# Editing a minibinder against a glycosyltransferase domain

The target is the glycosyltransferase subfamily 4-like N-terminal domain-containing protein from Hyphomicrobiales.

Target sequence: MTARAVLVIHLSSRENGNKVLKFIEDLREQGDSVTVLASSETTSMYADLAVTVWPDGAPRGVLRLLALVRRISWAQFAAIHDFDASRRTKAYRWFIRPSPPWYVSPFVRVSGGTAGSR

Starting binder: QEEEEEEEEAAEEAEEIFKDRYYDIYEKKNGQPPKSFISLLEYVKNNYDEDDDDGAAMADIAEEFLEYLNQ

Backbone model:
């Protein structure tokens, strides 16, 4: 029996970090193996936590972006929880194969439910 | 280095994703298949639907991919 591996995307410090941390705690209490895709803006929020952090979640340059999405694909996460909900993470979704269930957090703008406006 | 090899492999896989999504669209619009991957990328960069957020995201990646290919 292996833990269910999930990815939490948290790239912008504009998001309420405490709500993301609470969400991660709830996932861990459910027994999930949580990886956080962080950026230079958010990685320090996770420095003292016992979670796996990928700190280069907003890479500069197309090759690094493509390499990142390939690594996400190979990890075969059971779900992705996107707290960034941006044009960048939408591009990630298109390149991640196979495509896992993708959830946009209620604490960030829902891109699909608003027909791309706001 | 090992990361550079991974980047090259990722680029090859991304090429297939672009082809899977856009090859038929290009051919329908232009009356012939693209002559090269660069031609396909230029089409995607220049012909995205502004109201389609997915298309806009792919056009951004196409532009960056062209910059990589042109050095």
């Amino acid at each position: 029996m292996t833990a269910r591996a999930v990815l939490v995307i948290h790239l912008s410090s504009r998001e309420n970090g405490n709500k993301v941390l609470k969400f991660i705690e709830d996932l861990r209490e459910q027994g999930d193996s949580v990886t956080v895709l962080a950026s230079s803006e958010t990685t320090s929020m996770y420095a003292d936590l016992a979670v796996t952090v990928w700190p280069d979640g907003a890479p500069r340059g197309v090759l690094r972006l493509l390499a990142l999405v390939r690594r996400i694909s190979w990890a075969q996460f059971a779900a992705i929880h996107d707290f960034d909900a941006s044009r960048r993470t939408k591009a990630y979704r298109w390149f991640i194969r196979p495509s896992p269930p993708w959830y946009v957090s209620p604490f960030v703008r829902v891109s699909g439910g608003t027909a791309g406006s706001r | 280095q090992e990361e550079e090899e991974e980047e090259e492999e990722a680029a090859e896989e991304a090429e297939e994703i672009f082809k899977d999504r856009y090859y038929d669209i290009y051919e329908k619009k232009n009356g012939q298949p693209p002559k090269s991957f660069i031609s396909l990328l230029e089409y995607v960069k220049n012909n995205y639907d502004e109201d389609d957020d997915d298309g806009a995201a792919m056009a951004d990646i196409a532009e960056e991919f062209l910059e990589y290919l042109n050095q």

All structures and binding changes described here were computed by a predictive model, and none was measured.

## The surface around target Leu63, Leu66 and Phe95

The first design changed binder Ala14 to Asp, Asp54 to Ala and Glu64 to Gly, and the predicted effect on binding was unfavorable. The model could not place this variant reliably. In the parent sequence, Ala14 in helix 1 lay against target Leu66 and Phe95, a nonpolar site where burying a charge would probably be costly. In helix 3, Asp54 formed a salt bridge with target Arg93 and a hydrogen bond with Trp94, and Glu64 rested on Val62. Alanine cannot make those polar bonds, and glycine tends to weaken helices, so any of the edits could have contributed.

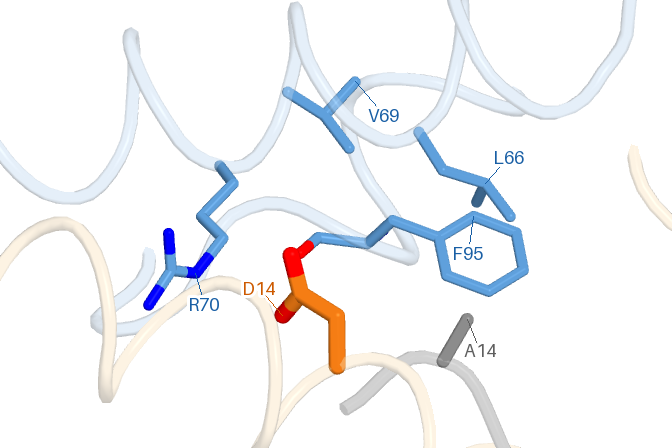
Ala14 to Asp, laid onto the parent's pose near target Leu66, Val69, Arg70 and Phe95, with the old side chain gray, the new one orange and target residues blue. Only one of the repeated predictions is pictured each time, with dashes for its possible hydrogen bonds; the text goes by what most predictions agree on, which may be fewer bonds.

With Asp20 to Glu and Phe65 to Leu, the next design was predicted to be a better binder than the parent sequence. Asp20 had no consistent partner, whereas the longer Glu20 reached target Arg97 and formed a salt bridge. Leu65 kept the phenylalanine's contact with target Leu66 and added Val62, which binder Ile61 now touched as well. Longer reach and a closer nonpolar fit could both have helped, and both edits were carried forward.

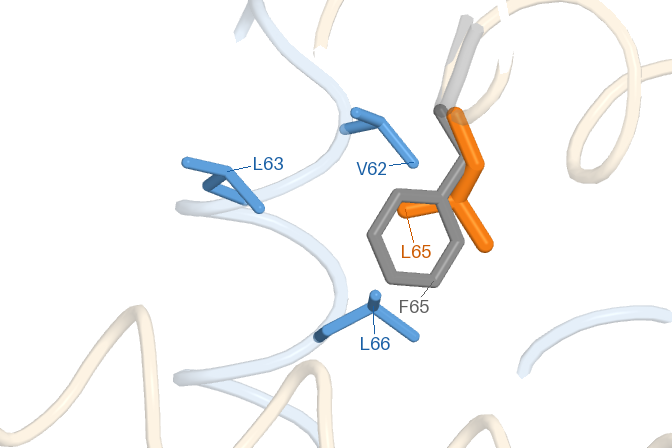
Phe65 to Leu, with target Val62, Leu63 and Leu66.

Tyr68 to Glu was scored alone and came out as inconsequential for predicted binding. The tyrosine in helix 3 had leaned on target Leu63, and the glutamate touched both Leu63 and Val62. An aromatic ring therefore seemed unnecessary here, perhaps because glutamate's carbon stem could supply enough contact. The parent sequence kept Tyr68.

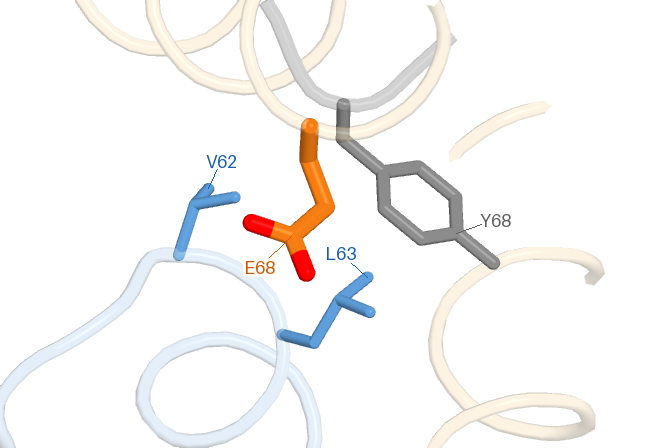
Tyr68 to Glu, beside target Val62 and Leu63.

Placed together in the parent sequence, Glu7 to Trp and Ile17 to Trp appeared strongly unfavorable to modelled binding. Glu7 had rested against target Leu63, and Ile17 against Phe95 and Arg97. The variant had no dependable pose from which to read new contacts. Tryptophan offers plenty of nonpolar surface but needs room, and one or both rings may have been too large for this face of helix 1.

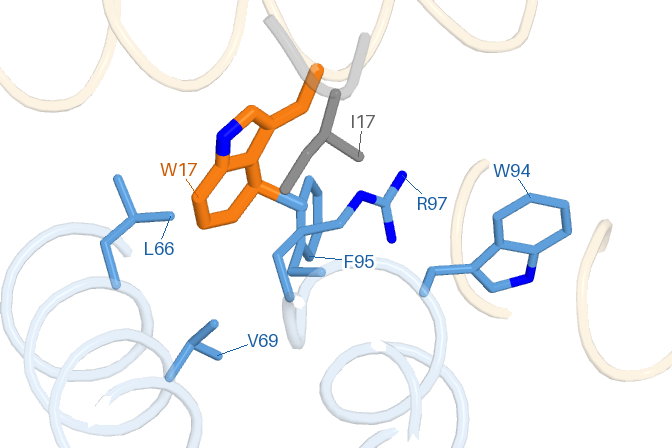
Ile17 to Trp, with target Leu66, Val69, Trp94, Phe95 and Arg97.

Introducing Ala10 to Leu into the binder increased its predicted affinity. Leucine met the same target residues as alanine had: Leu66, Ala67 and Arg70. It probably filled the space among them more completely, covering the nonpolar stem of the arginine too. The gain came even though binder Glu13 lost its close packing against Arg70, keeping the salt bridge, and Ala14 lost touch with Phe95. Leu10 joined the parent sequence.

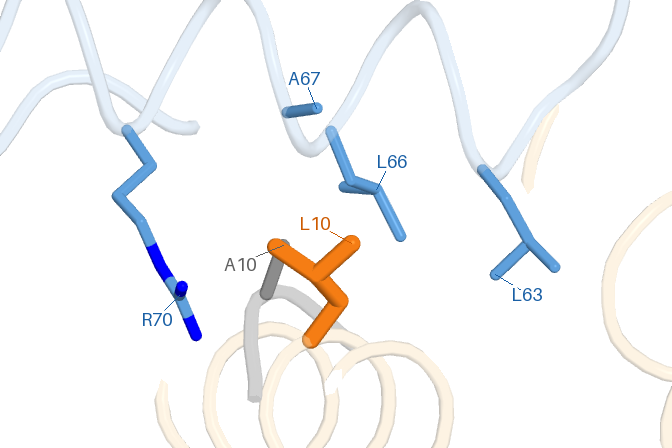
Ala10 to Leu, among target Leu63, Leu66, Ala67 and Arg70.

A design with Ile17 to Val, Lys28 to Arg and Ile61 to Val was computed against the parent sequence, and the outcome was positive for binding. Both valines stayed on target Phe95. Position 17 gave up its contact with Arg97, position 61 gave up Leu65 and Ala91, and position 28 had no regular partner before or after. The contacts do not explain the gain, although smaller side chains might have let the helices settle more comfortably. All three edits were kept.

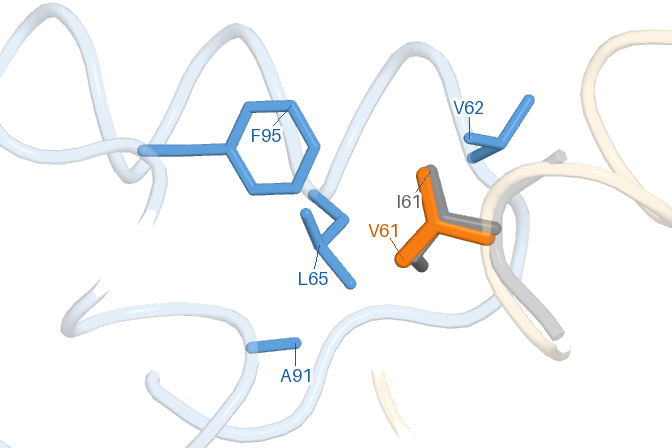
Ile61 to Val, with target Val62, Leu65, Ala91 and Phe95.

## The rim from target Trp94 and Lys90 to Val62

For Arg21 to Phe, Ile25 to Glu and Tyr26 to Phe, the predicted effect on binding was unfavorable. Arg21 had lain against target Trp94. Phe21 kept that contact and also reached Arg97 and the Gly113 to Ala115 stretch near the target's C-terminus, while binder Leu10 picked up Leu63. Positions 25 and 26 made no lasting contact in either form. The wider footprint thus brought no net benefit, and the contacts leave the loss unexplained. The edits at 25 and 26 might have disturbed the binder's own fold.

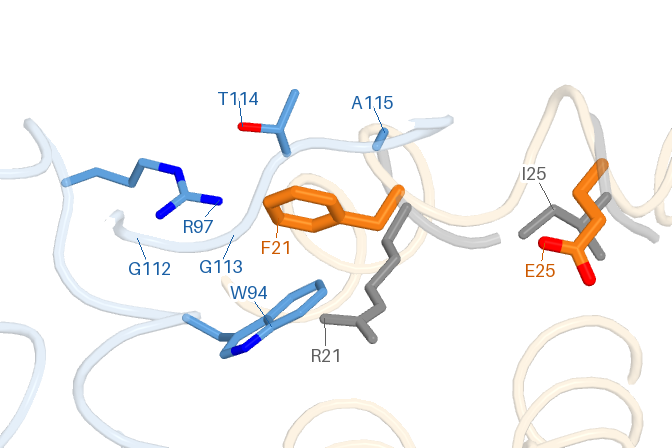
Arg21 to Phe and Ile25 to Glu, with target Trp94, Arg97 and the stretch from Gly112 to Ala115.

The design carrying Ala14 to Thr and Asp53 to Tyr was modelled as a much worse binder than the parent sequence. Ala14 had touched target Leu66, and Asp53 in helix 3 had formed a salt bridge with Lys90. No trustworthy complex emerged. Tyrosine removed the charge that paired with the lysine, while threonine brought a branched, polar group to a nonpolar site. Either change could account for the drop.

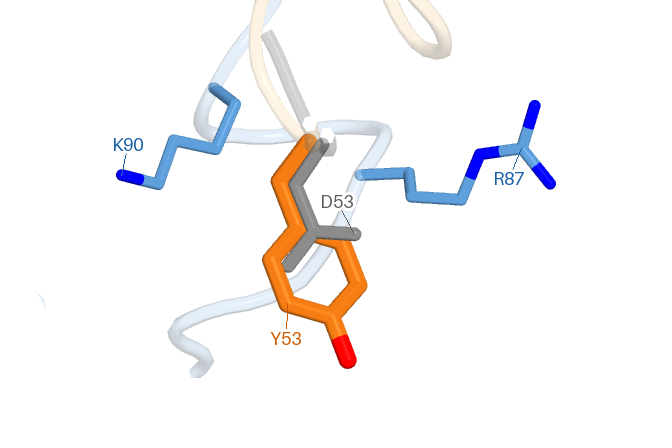
Asp53 to Tyr, near target Arg87 and Lys90.

Arg21 to Phe and Ile25 to Glu were scored again, now with Glu64 to Met, and the predicted verdict was strongly detrimental. Phe21 touched only target Trp94, as the arginine had, and position 25 again had no steady partner. In the parent sequence, Glu64 lay on target Val62 and hydrogen bonded to its backbone. Met64 touched Gly61 and Val62 but lost that bond. This may explain why the design fell further than the earlier one with Phe21, but the two also differed at position 26.

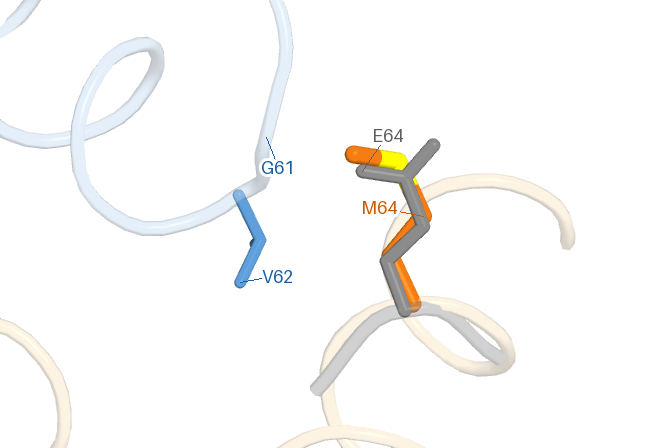
Glu64 to Met, beside target Gly61 and Val62.

## The nonpolar centre and target Arg70 and Arg93

Leu10 to Arg, Ala14 to Val and Phe18 to Tyr together seemed highly unfavorable to predicted binding. Leu10 had nestled among target Leu66, Ala67 and Arg70, Ala14 had met Leu66, and Phe18 had met Phe95. The variant's placement was uncertain. Arginine at 10 would bring a positive charge next to target Arg70, and valine could crowd the space that alanine occupied. The hydroxyl added at 18 was a smaller change, whose effect could not be separated from the others.

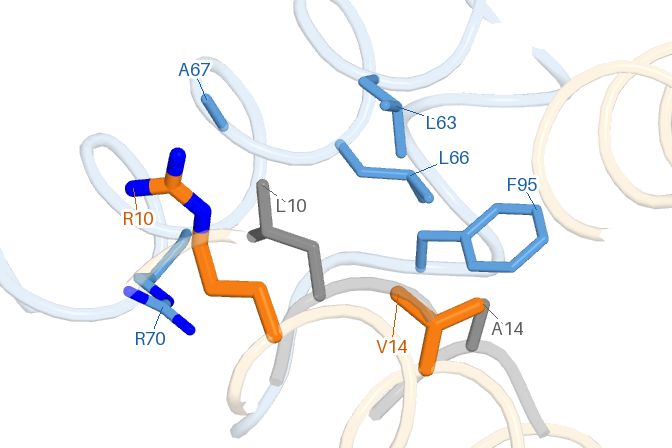
Leu10 to Arg and Ala14 to Val, laid onto the parent's pose with target Leu63, Leu66, Ala67, Arg70 and Phe95.

Introducing Glu13 to Leu, Asp24 to Tyr and Asp54 to Ala sharply decreased predicted affinity, and the model found no convincing way to seat the binder. Asp24 had made no regular contact, but Glu13 had paired with target Arg70, and Asp54 with Arg93 and Trp94. Neither leucine nor alanine could replace those polar interactions. Losing acidic anchors on both helices was a plausible cause against so basic a surface.

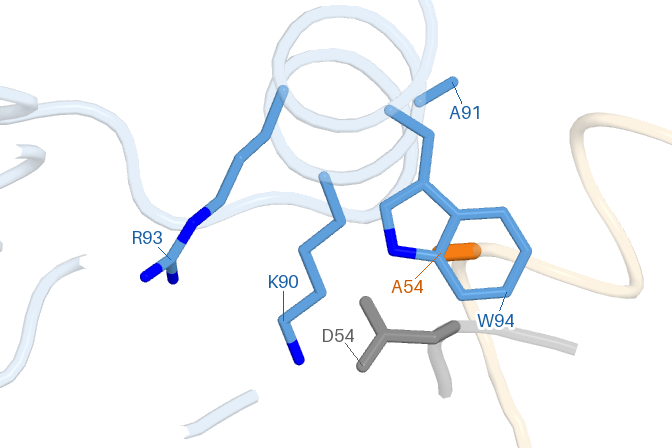
Asp54 to Ala, with target Lys90, Ala91, Arg93 and Trp94.

The computed outcome for Glu13 to Ala, Phe18 to Met and Asp54 to Glu was strongly negative relative to the parent sequence. Again the pose was unreliable. Alanine removed the charge facing target Arg70, and methionine replaced the ring against Phe95 with a flexible chain. Glu54 kept its charge, but its extra length may have fitted poorly where aspartate engaged both Arg93 and Trp94. The combined result could not show whether that conservative swap was tolerable alone.

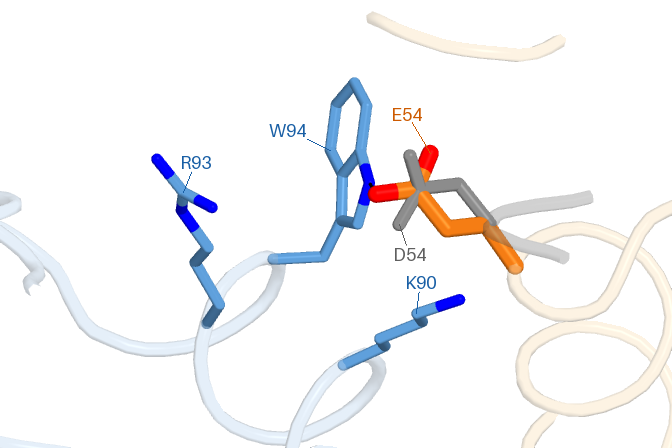
Asp54 to Glu, near target Lys90, Arg93 and Trp94.

## The binder positions around target Phe95

For Phe18 to Lys, Glu20 to Lys and Val61 to Ile, the predicted effect was very unfavorable, with no well-defined complex. Phe18 and Val61 had both touched target Phe95, and Glu20 had paired with Arg97. Isoleucine at 61 had been compatible with a defined pose in earlier designs, so the lysines were the likelier culprits. One put a charge at a nonpolar contact, and the other turned attraction to Arg97 into probable repulsion.

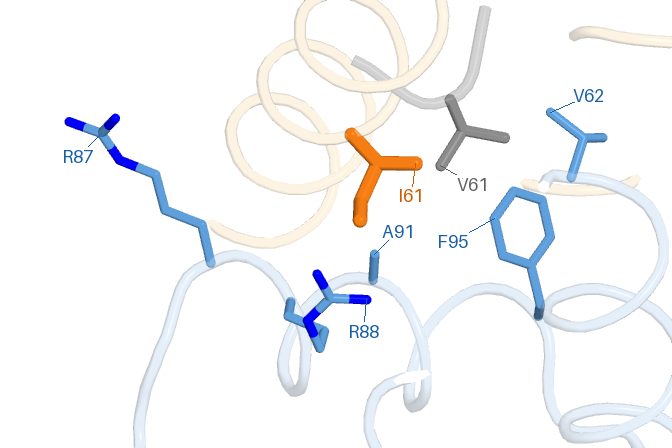
Val61 to Ile, with target Val62, Arg87, Arg88, Ala91 and Phe95.

The design with only Val61 to Thr was predicted to bind less well than the parent sequence. Threonine still touched target Phe95, and binder Glu6 gained a salt bridge with Arg70, but that did not compensate. Threonine has nearly valine's shape, with a hydroxyl in place of a methyl group. The comparison therefore suggested that this site preferred a nonpolar side chain, probably because a hydroxyl there would shed water without finding a good partner.

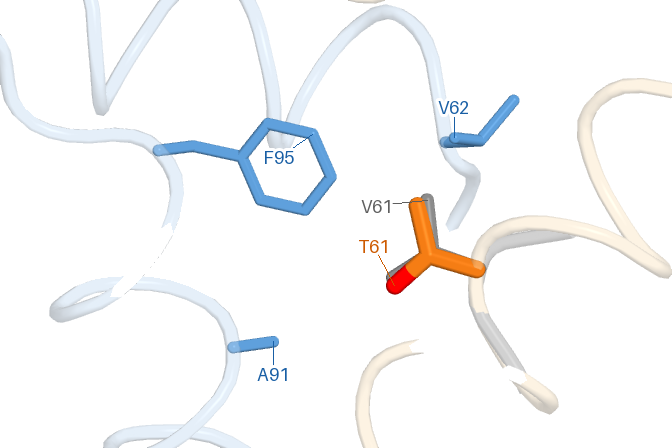
Val61 to Thr, with target Val62, Ala91 and Phe95.

When Arg21 to Ser and Val61 to Pro were scored, the prediction was heavily detrimental, and the binder could not be positioned with any certainty. Serine was probably too short to cover target Trp94 as arginine had. Proline lacks the backbone hydrogen that a helix needs, so it may have distorted helix 3 just where Val61 had met target Phe95.

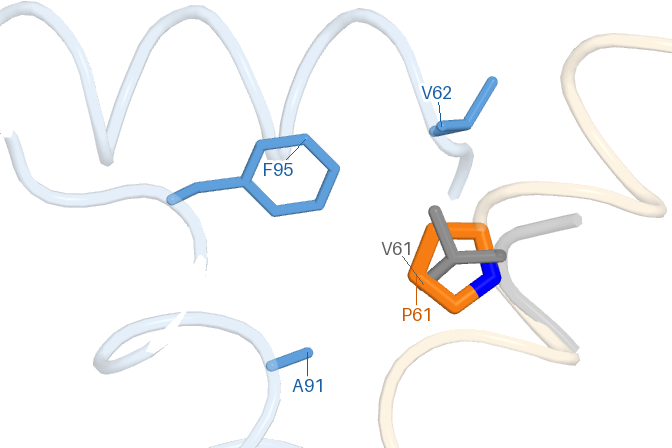
Val61 to Pro, near target Val62, Ala91 and Phe95.

In the model, Glu13 to Asn, Met58 to Phe and Val61 to Tyr appeared very unfavorable to binding and gave no credible pose. Neutral asparagine could not keep the salt bridge to target Arg70. Met58 had lain across target Trp94 and Phe95, with Val61 also on Phe95. Placing rigid rings at both positions, about a helical turn apart, may have overfilled that space.

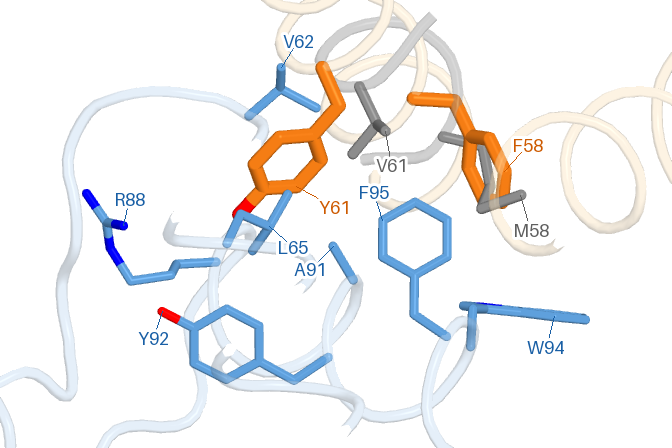
Val61 to Tyr and Met58 to Phe, with target Val62, Leu65, Ala91, Trp94 and Phe95 among the residues drawn.

Introducing Glu6 to Tyr, Phe18 to Tyr and Glu67 to Asp increased predicted affinity. Glu6 had only grazed target Arg70, and Tyr6 lightly brushed Ala67 and Arg70. Tyr18 kept the aromatic contact with Phe95, while position 67 had no consistent partner either way. These small differences did not reveal the source of the gain. They did show that Tyr18 could be accommodated, pointing to Arg10 or Val14 as the trouble in its earlier appearance. All three edits were retained.

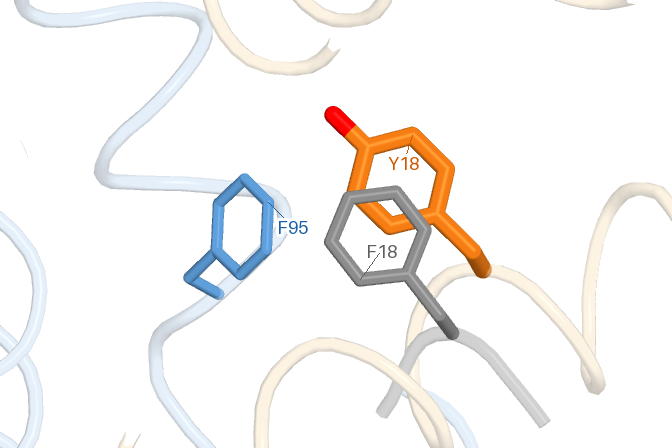
Phe18 to Tyr, against target Phe95.

## What the predictions favor for this target

That design was the best overall, with a confidently modelled interface and far better predicted binding than the starting binder. It carried Tyr6, Leu10, Val17, Tyr18, Glu20, Arg28, Val61, Leu65 and Asp67.

Final binder: QEEEEYEEELAEEAEEVYKERYYDIYERKNGQPPKSFISLLEYVKNNYDEDDDDGAAMADVAEELLDYLNQ

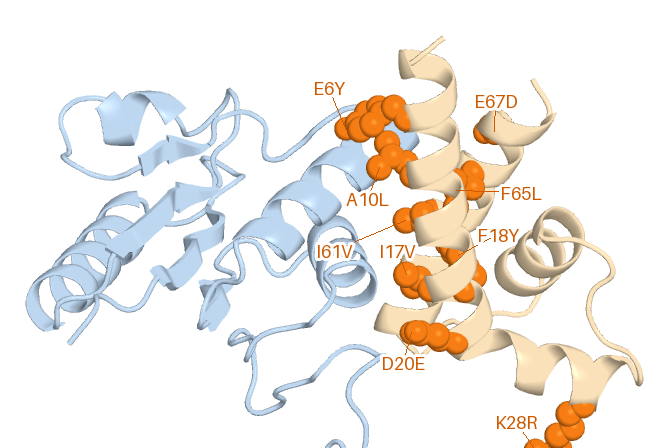
The final complex, with the target pale blue, the binder pale orange and the side chains that differ from the start as orange spheres.

The predictions favor a closely fitted nonpolar centre presented by binder helices 1 and 3. Position 10 suits leucine against target Leu66, Ala67 and Arg70, and position 14 appears to need to stay small. Target Phe95 is best served by compact nonpolar residues at 17 and 61, an aromatic ring at 18 and methionine at 58, which also covers Trp94 along with binder Arg21. Leu65 and Glu64 meet target Val62, while position 68 accepts either tyrosine or glutamate.

Around that centre, the models favor acidic side chains facing the target's basic ones: Glu9 and Glu13 with Arg70, Glu20 with Arg97, Asp53 with Lys90, Asp54 with Arg93 and Trp94, and Asp60 with Arg87.

The predictions argue against removing those acids, placing new positive charges near the target's arginines, adding bulky rings at 17, 58 or 61, or putting a polar residue or proline at 61. The leucine at 10 and the preference for valine over threonine at 61 rest on single edits, whereas most of the other preferences are inferred from combined edits or from modelled contacts alone.